User: The target is a plasmid stabilization system protein from Alphaproteobacteria.

Target sequence: MAFRLTPQAEMDIEEIASFIAVDSPSAAAGWYEKMLRRCRRLGEMPGLGVSRPEVRGGLRSLAAGNSLILYRQAADGAAEIVRVVHGARKWQDLLDG

Starting minibinder: MSHISEEDAPAAVRAFVAFLEEVRDLDPPPEELMRRHDEKAAQMPELSDDAKGLWRELFRTYLRQRAAARQ

Predicted complex (target, then binder):
Amino acid sequence: MAFRLTPQAEMDIEEIASFIAVDSPSAAAGWYEKMLRRCRRLGEMPGLGVSRPEVRGGLRSLAAGNSLILYRQAADGAAEIVRVVHGARKWQDLLDG
Amino acid sequence: MSHISEEDAPAAVRAFVAFLEEVRDLDPPPEELMRRHDEKAAQMPELSDDAKGLWRELFRTYLRQRAAARQ
Repeated sequence: MAFRLTPQAEMDIEEIASFIAVDSPSAAAGWYEKMLRRCRRLGEMPGLGVSRPEVRGGLRSLAAGNSLILYRQAADGAAEIVRVVHGARKWQDLLDG
Repeated sequence: MSHISEEDAPAAVRAFVAFLEEVRDLDPPPEELMRRHDEKAAQMPELSDDAKGLWRELFRTYLRQRAAARQ
């Protein structure tokens, strides 16, 4: 197991892909495939992103084009994708909880 | 049903996009879009049930966002 998505991260990805598809279905496919590739990369190299202790201990982020992947390394070594944010959205408010 | 395999996810997304490209010029109402979507998915036995499930989720979200964008 290289990576896994939380339920919220799955919803984030679906929302973003469908949002892009309103304007360009082909761009949505490209974005989705690149996003999965980045998630696989994080599963292989969890240290690739930037540590974000100022937001939450153990949290890391990786920029992917206009998207930001928020993740942590699980105890079993897998990359757990917590949220995916698209554009210049204020993502810090999405982690309240 | 968001727990799809890594091989099924690209197939589902490609089917979603191909369907949208096929119907974009018709601009049918949402009920007709859903009917055409279900008919098309039934014609693709090579897609797994998990891939068809993801395709349906993407499509429902697309319809919601399209309606919001047209307000």

All structures and binding effects here are model predictions, not experimental findings.

The first mutation is S2E, at a binder loop serine that grazes the target's Glu10. I need a binder at least as good as the start. Does this mutant clear that bar?

Expert: Yes, it is predicted to match it. Glu2 makes no lasting contact with the target, so the serine's light touch probably matters little. The starting design stays.

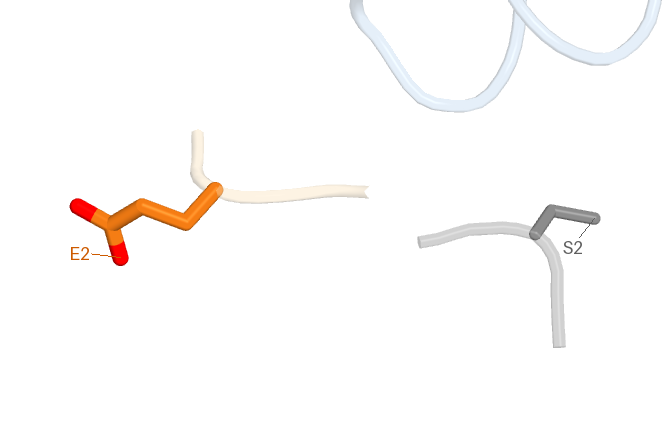
S2E, with the old binder overlaid on the new pose, the old side chain gray and the new one orange; target residues, blue in close-ups, are too distant to appear. Throughout, dashed lines are the polar contacts of just the one model drawn; a bond that most other predictions lack is treated as absent in the text.

User: Arg14, in the binder's first helix, forms a salt bridge with target Glu33. Any binding benefit from R14Y?

Expert: None, it's a predicted liability. The mutant has no reliable placement on the target, so the cause is uncertain, but a neutral, rigid ring may suit this spot less than a flexible, charged chain. Arg14 stays.

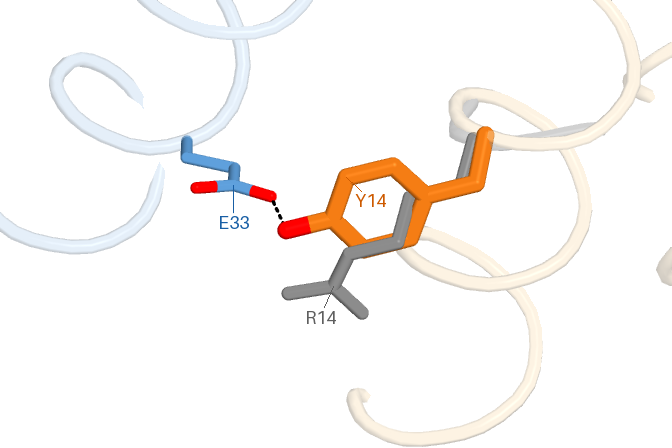
R14Y, shown with the target's Glu33.

User: Thr61, in the binder's third helix, rests against target Glu15 and Ser18. Would T61K hurt how the binder sticks?

Expert: No, it's predicted to help, actually. Lys61 lies along target Glu14 and forms a salt bridge with it, although binder Gln65 loses contact with target Ser18. A long, positive side chain likely suits this acidic stretch of helix. T61K is carried forward.

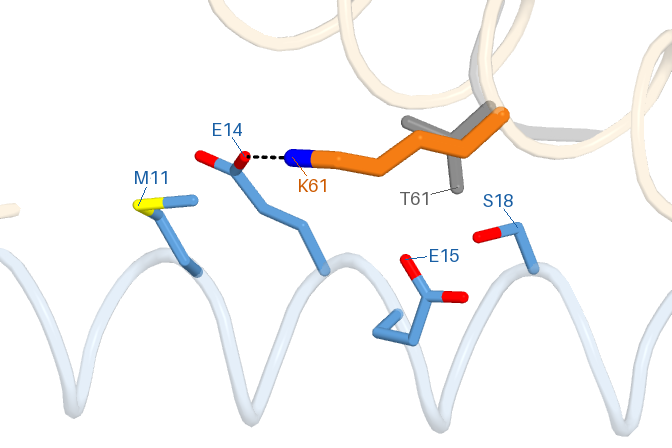
T61K, with the target's Met11, Glu14, Glu15 and Ser18.

User: The binder's Met1 has no stable contact with the target. Assume M1S is introduced. Is binding predicted to drop?

Expert: No, it's predicted to rise. Ser1 only brushes target Glu10, which hardly explains the gain. M1S joins T61K in the best design so far.

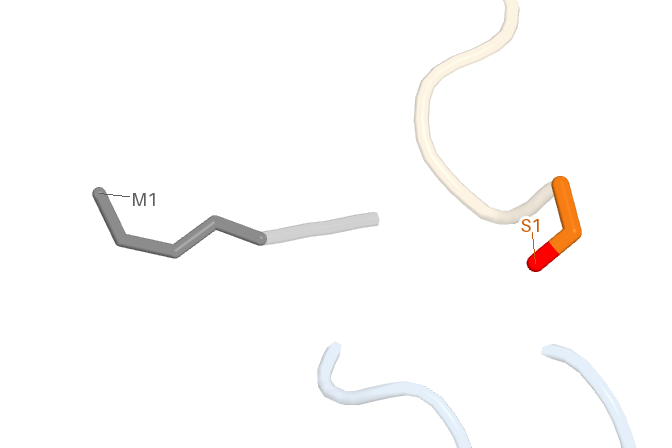
M1S, with the old binder overlaid on the new pose and no target residue near enough to draw.

User: Binder Ser2 now leans against target Glu10. Is the S2N mutant at least as good as the best design so far?

Expert: Yes, it's predicted to be about equal. Asn2 keeps no steady hold on the target, again suggesting that this contact is dispensable. Ser2 stays.

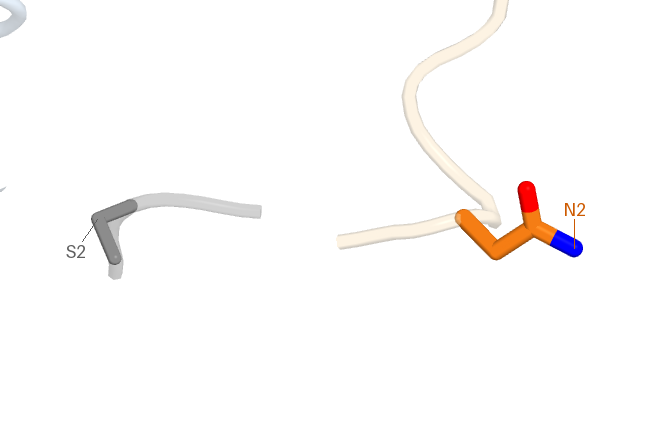
S2N, with the old binder overlaid on the new pose and no target residue within drawing range.

User: Gln65, in the binder's third helix, hydrogen-bonds to target Glu15 and sits against Phe19. Any binding benefit from Q65N?

Expert: No benefit and no harm are predicted. Asn65 keeps those interactions and adds a hydrogen bond to target Ser18, so the shorter amide seems able to do the same job. Elsewhere, binder Arg14 loses its salt bridge to target Glu33. Gln65 is retained.

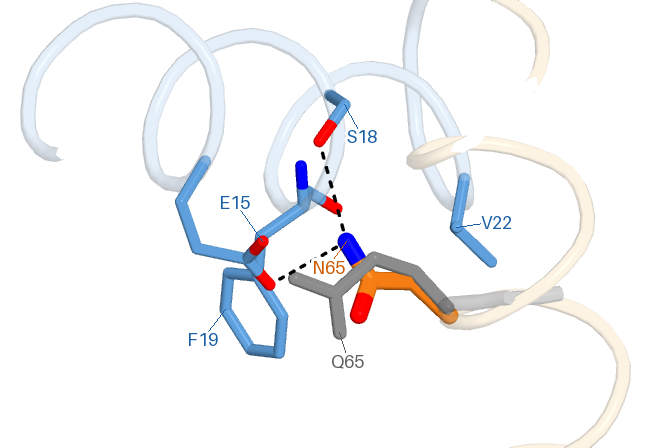
Q65N, with the target's Glu15, Ser18, Phe19 and Val22.

User: Binder Lys61 lies against target Glu14 and Glu15, with a salt bridge to Glu14. Would K61H hurt binding?

Expert: Yes, it's predicted to hurt. His61 still touches both glutamates, but the salt bridge disappears, as does the hydrogen bond from binder Gln65 to target Glu15. Histidine is shorter and mostly uncharged, so, like threonine, it probably lacks the reach and charge that serve lysine here. Lys61 stays.

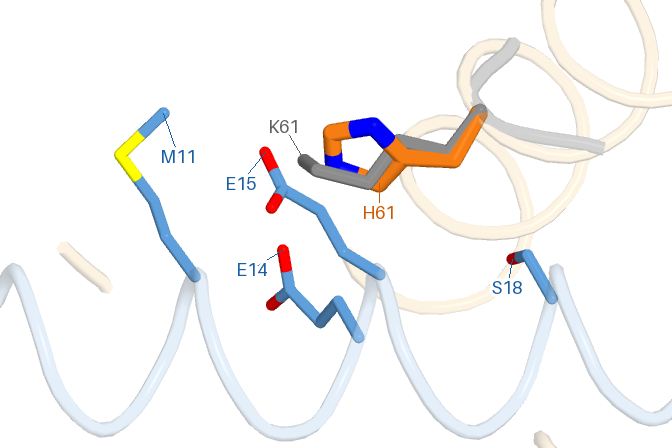
K61H, with the target's Met11, Glu14, Glu15 and Ser18.

User: Glu21, in the binder's first helix, contacts target Pro25. Assume E21W is introduced. Is binding predicted to drop?

Expert: Yes, it's predicted to drop sharply. No dependable bound arrangement emerges. The bulky indole may be hard to fit against the start of the target's helix at Pro25, though no contacts confirm that. The binder keeps Glu21.

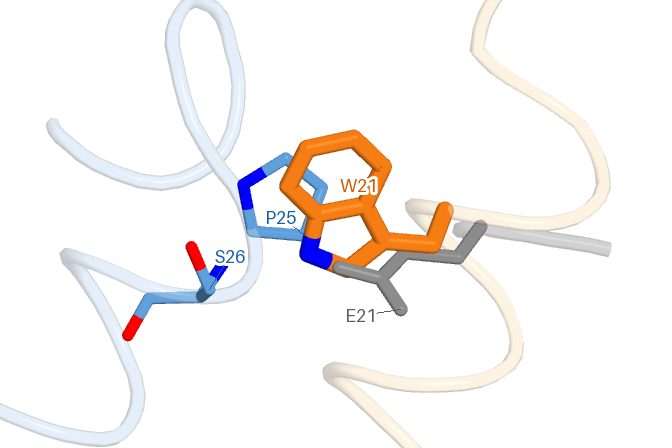
E21W, overlaid on the earlier design's pose beside the target's Pro25 and Ser26.

User: Leu58, in the binder's third helix, presses against target Glu14 and has a backbone hydrogen bond with Ser18. I need to at least match the best design so far. Does L58S clear that bar?

Expert: No, it's predicted to fall far short. The mutant cannot be placed with confidence. Small, polar serine probably leaves a gap where leucine fills the space between the helices. Leu58 stays.

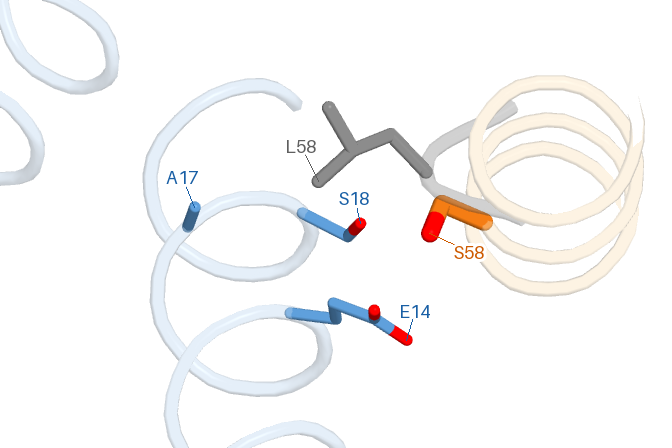
L58S, overlaid on the earlier design's pose with the target's Glu14, Ala17 and Ser18.

User: Arg66, further along that binder helix, just grazes target Val22. Any binding benefit from R66W?

Expert: None, it's predicted to be a liability. Trp66 makes the same faint contact, so the interface doesn't explain the loss. Arg66 stays.

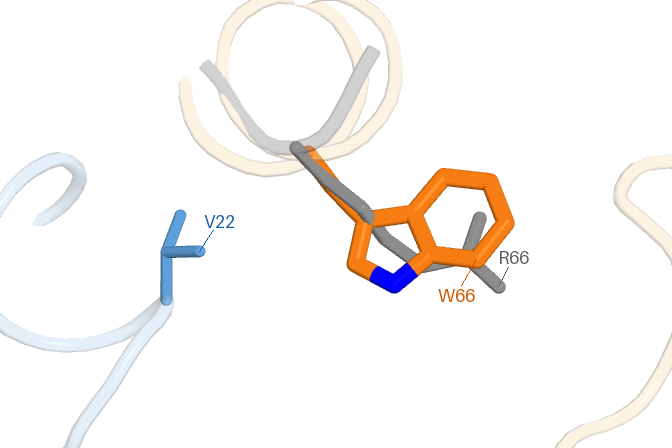
R66W, shown with the target's Val22.

User: Back to binder Gln65, with its hydrogen bond to target Glu15 and its contact with Phe19. Would Q65T hurt how the binder sticks?

Expert: Yes, it's predicted to hurt badly. Thr65 touches target Phe19 and Val22 but makes no hydrogen bond to Glu15. It may be too short to bond as the amides do, and too small to compensate with nonpolar contact. Gln65 stays.

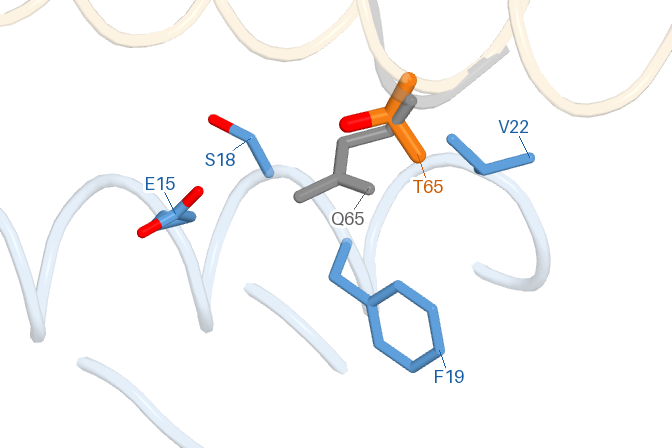
Q65T, with the target's Glu15, Ser18, Phe19 and Val22.

User: Phe16, in the binder's first helix, lies against target Ala21. Suppose F16Y is introduced. Is binding predicted to drop?

Expert: Yes, a steep drop is predicted, and the binding geometry becomes uncertain. Tyrosine adds only a hydroxyl, which suggests that the ring occupies a snug, nonpolar space with no room or partner for that group. Phe16 stays.

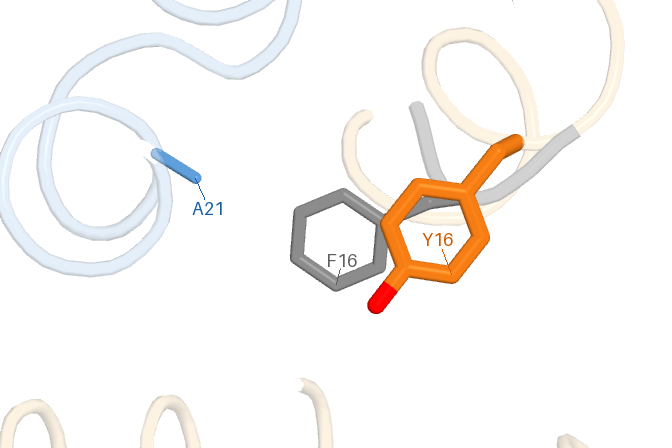
F16Y, overlaid on the earlier design's pose beside the target's Ala21.

User: Leu20, a turn along the same binder helix, contacts target Pro25. Does L20P at least equal the best design so far?

Expert: No, its predicted binding falls well short, with no trustworthy placement on the target. Proline lacks the backbone NH needed for helical hydrogen bonding, so it probably distorts this helix. The mutation is dropped.

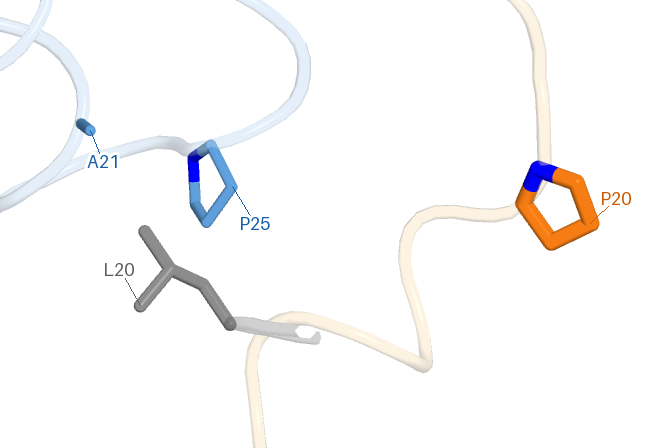
L20P, overlaid on the earlier design's pose with the target's Ala21 and Pro25.

User: Val17, also in the binder's first helix, nestles against target Pro25 and Ala29. Any binding benefit from V17K?

Expert: None, it's a major predicted liability. No convincing complex emerges. The likely trouble is that a long, charged side chain is forced against a close-fitting nonpolar patch, where shedding its surrounding water is costly. Val17 stays.

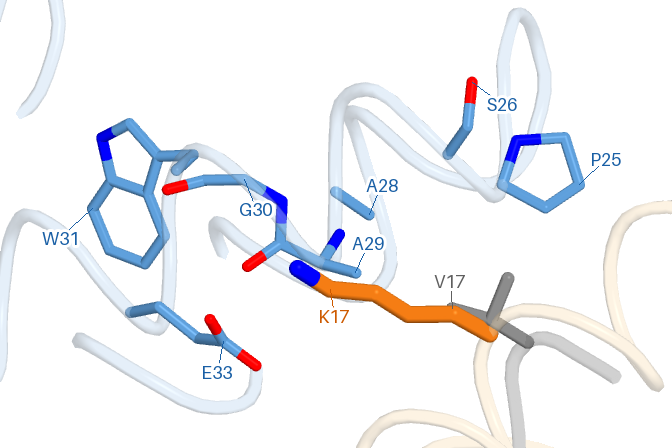
V17K, overlaid on the earlier design's pose among target residues including Pro25, Ala29 and Glu33.

User: Glu57, in the binder's third helix, sits near the target's similarly charged Glu14. Would E57R hurt binding?

Expert: No, it's expected to help. Arg57 rests against target Glu14 and forms a salt bridge with it, probably turning repulsion into attraction. Binder Arg14 loses its bridge to target Glu33, so that pairing seems inessential, and its loss alone may not explain R14Y. E57R is carried forward with M1S and T61K.

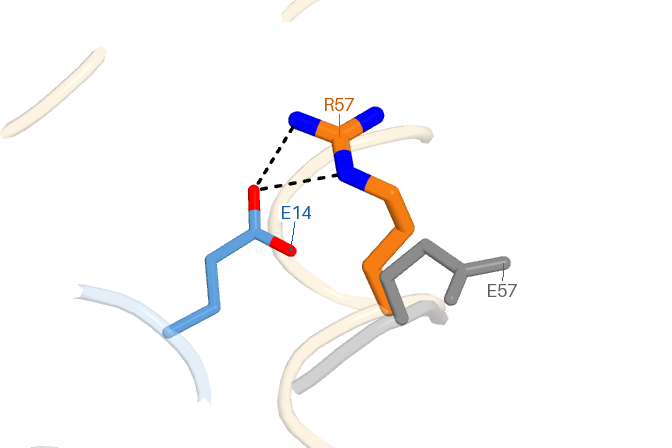
E57R, shown with the target's Glu14.

User: Binder Gln65 now hydrogen-bonds to the side chain and backbone of target Glu15, and still touches Phe19. Assume Q65I is introduced. Is binding predicted to drop?

Expert: No, it's predicted to stay level. Ile65 gives up the hydrogen bonds and settles against target Ser18, Phe19 and Val22. Its larger nonpolar surface may repay that loss where threonine's cannot. Both branch next to the backbone, so branching alone doesn't account for Q65T. Gln65 stays.

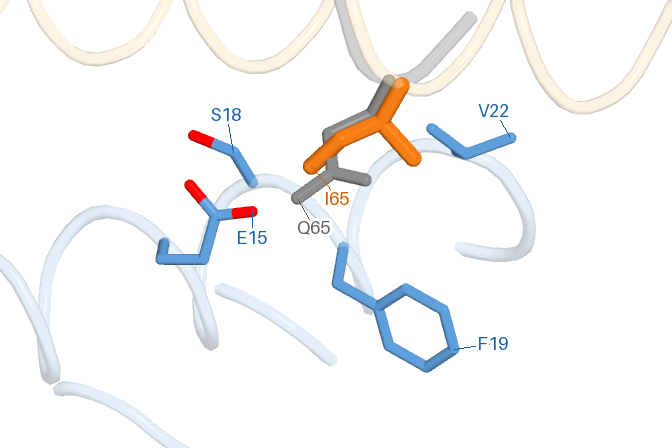
Q65I, with the target's Glu15, Ser18, Phe19 and Val22.

User: Return to binder Leu20, which rests on target Pro25. I need something at least as good as the best design so far. Does L20V clear that bar?

Expert: Yes, and it's predicted to surpass it. Val20 keeps the Pro25 contact, while binder Arg24 gains a hydrogen bond to the backbone of target Val22 and also meets Pro25. The smaller side chain may let this end of the helix sit closer, without the distortion expected from proline. L20V is carried forward.

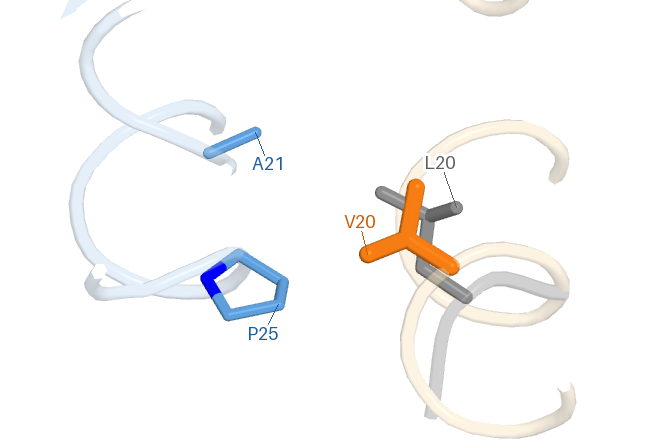
L20V, with the target's Ala21 and Pro25.

User: In this design, binder Ser2 only skims target Glu10. Any binding benefit from S2Y?

Expert: Neither benefit nor harm is predicted. Tyr2 lies against target Glu10 and makes a backbone hydrogen bond with it, but contacts from a probably mobile chain end seem to count for little. Ser2 stays.

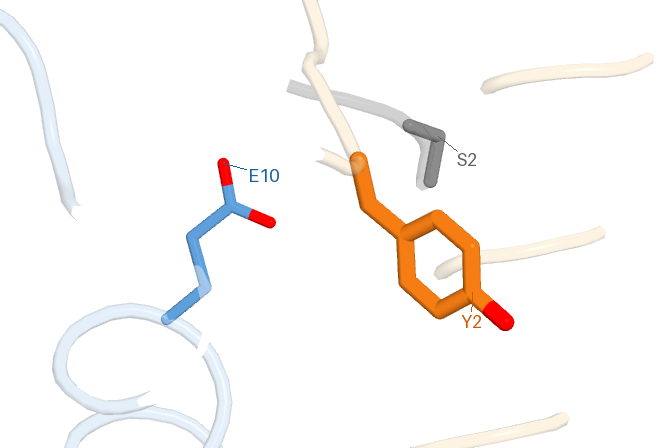
S2Y, shown with the target's Glu10.

User: Val13, in the binder's first helix, touches target Ala29 and Tyr32. Would V13Y hurt how the binder sticks?

Expert: No, the prediction shows no real effect. Tyr13 keeps target Tyr32 and trades Ala29 for Ala17, while binder Phe16 gains contact with target Ser18. However, binder Ala9 parts from target Tyr32, and binder Arg24 loses its hydrogen bond to target Val22. The gains and losses plausibly cancel, and Val13 stays.

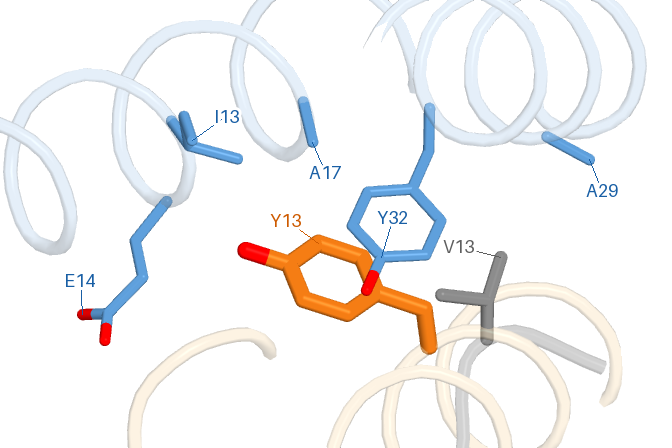
V13Y, with the target's Ile13, Glu14, Ala17, Ala29 and Tyr32.

User: Which design is best overall?

Expert: The one combining M1S, L20V, E57R and T61K, which is predicted to bind far better than the start.

Its sequence is: SSHISEEDAPAAVRAFVAFVEEVRDLDPPPEELMRRHDEKAAQMPELSDDAKGLWRRLFRKYLRQRAAARQ

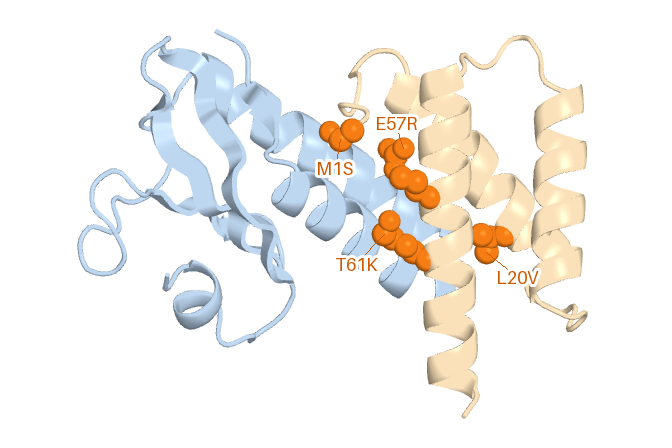
The whole final complex, with the target pale blue, the binder pale orange and the side chains that differ from the start as orange spheres.

User: What does this target want from a binder?

Expert: The predictions favor long, positive side chains facing its acidic helix: binder Arg57 and Lys61 pair with target Glu14, and binder Arg64, which no mutant tests, pairs with target Glu15. They also favor closely fitted nonpolar residues, with binder Phe16 on target Ala21, Val17 on target Pro25 and Ala29, Val20 on target Pro25, and Leu58 along target Glu14.

Binder position 65 accepts either an amide that bonds to target Glu15 or an isoleucine lying across Ser18, Phe19 and Val22. Position 13 takes valine or tyrosine against target Tyr32, and position 2 tolerates every replacement tried. The binder's Ile4, Glu6, Ala9, Arg24, Leu54 and Tyr62 also line the modelled interface, but their preferences are untested.

On the binder, the predictions argue against a negative charge at 57, threonine or histidine at 61, threonine at 65 and proline at 20. They also disfavor the large aromatics tried at 14, 21 and 66, and strongly disfavor bringing a hydroxyl or a charge into the nonpolar contacts at 16, 17 and 58.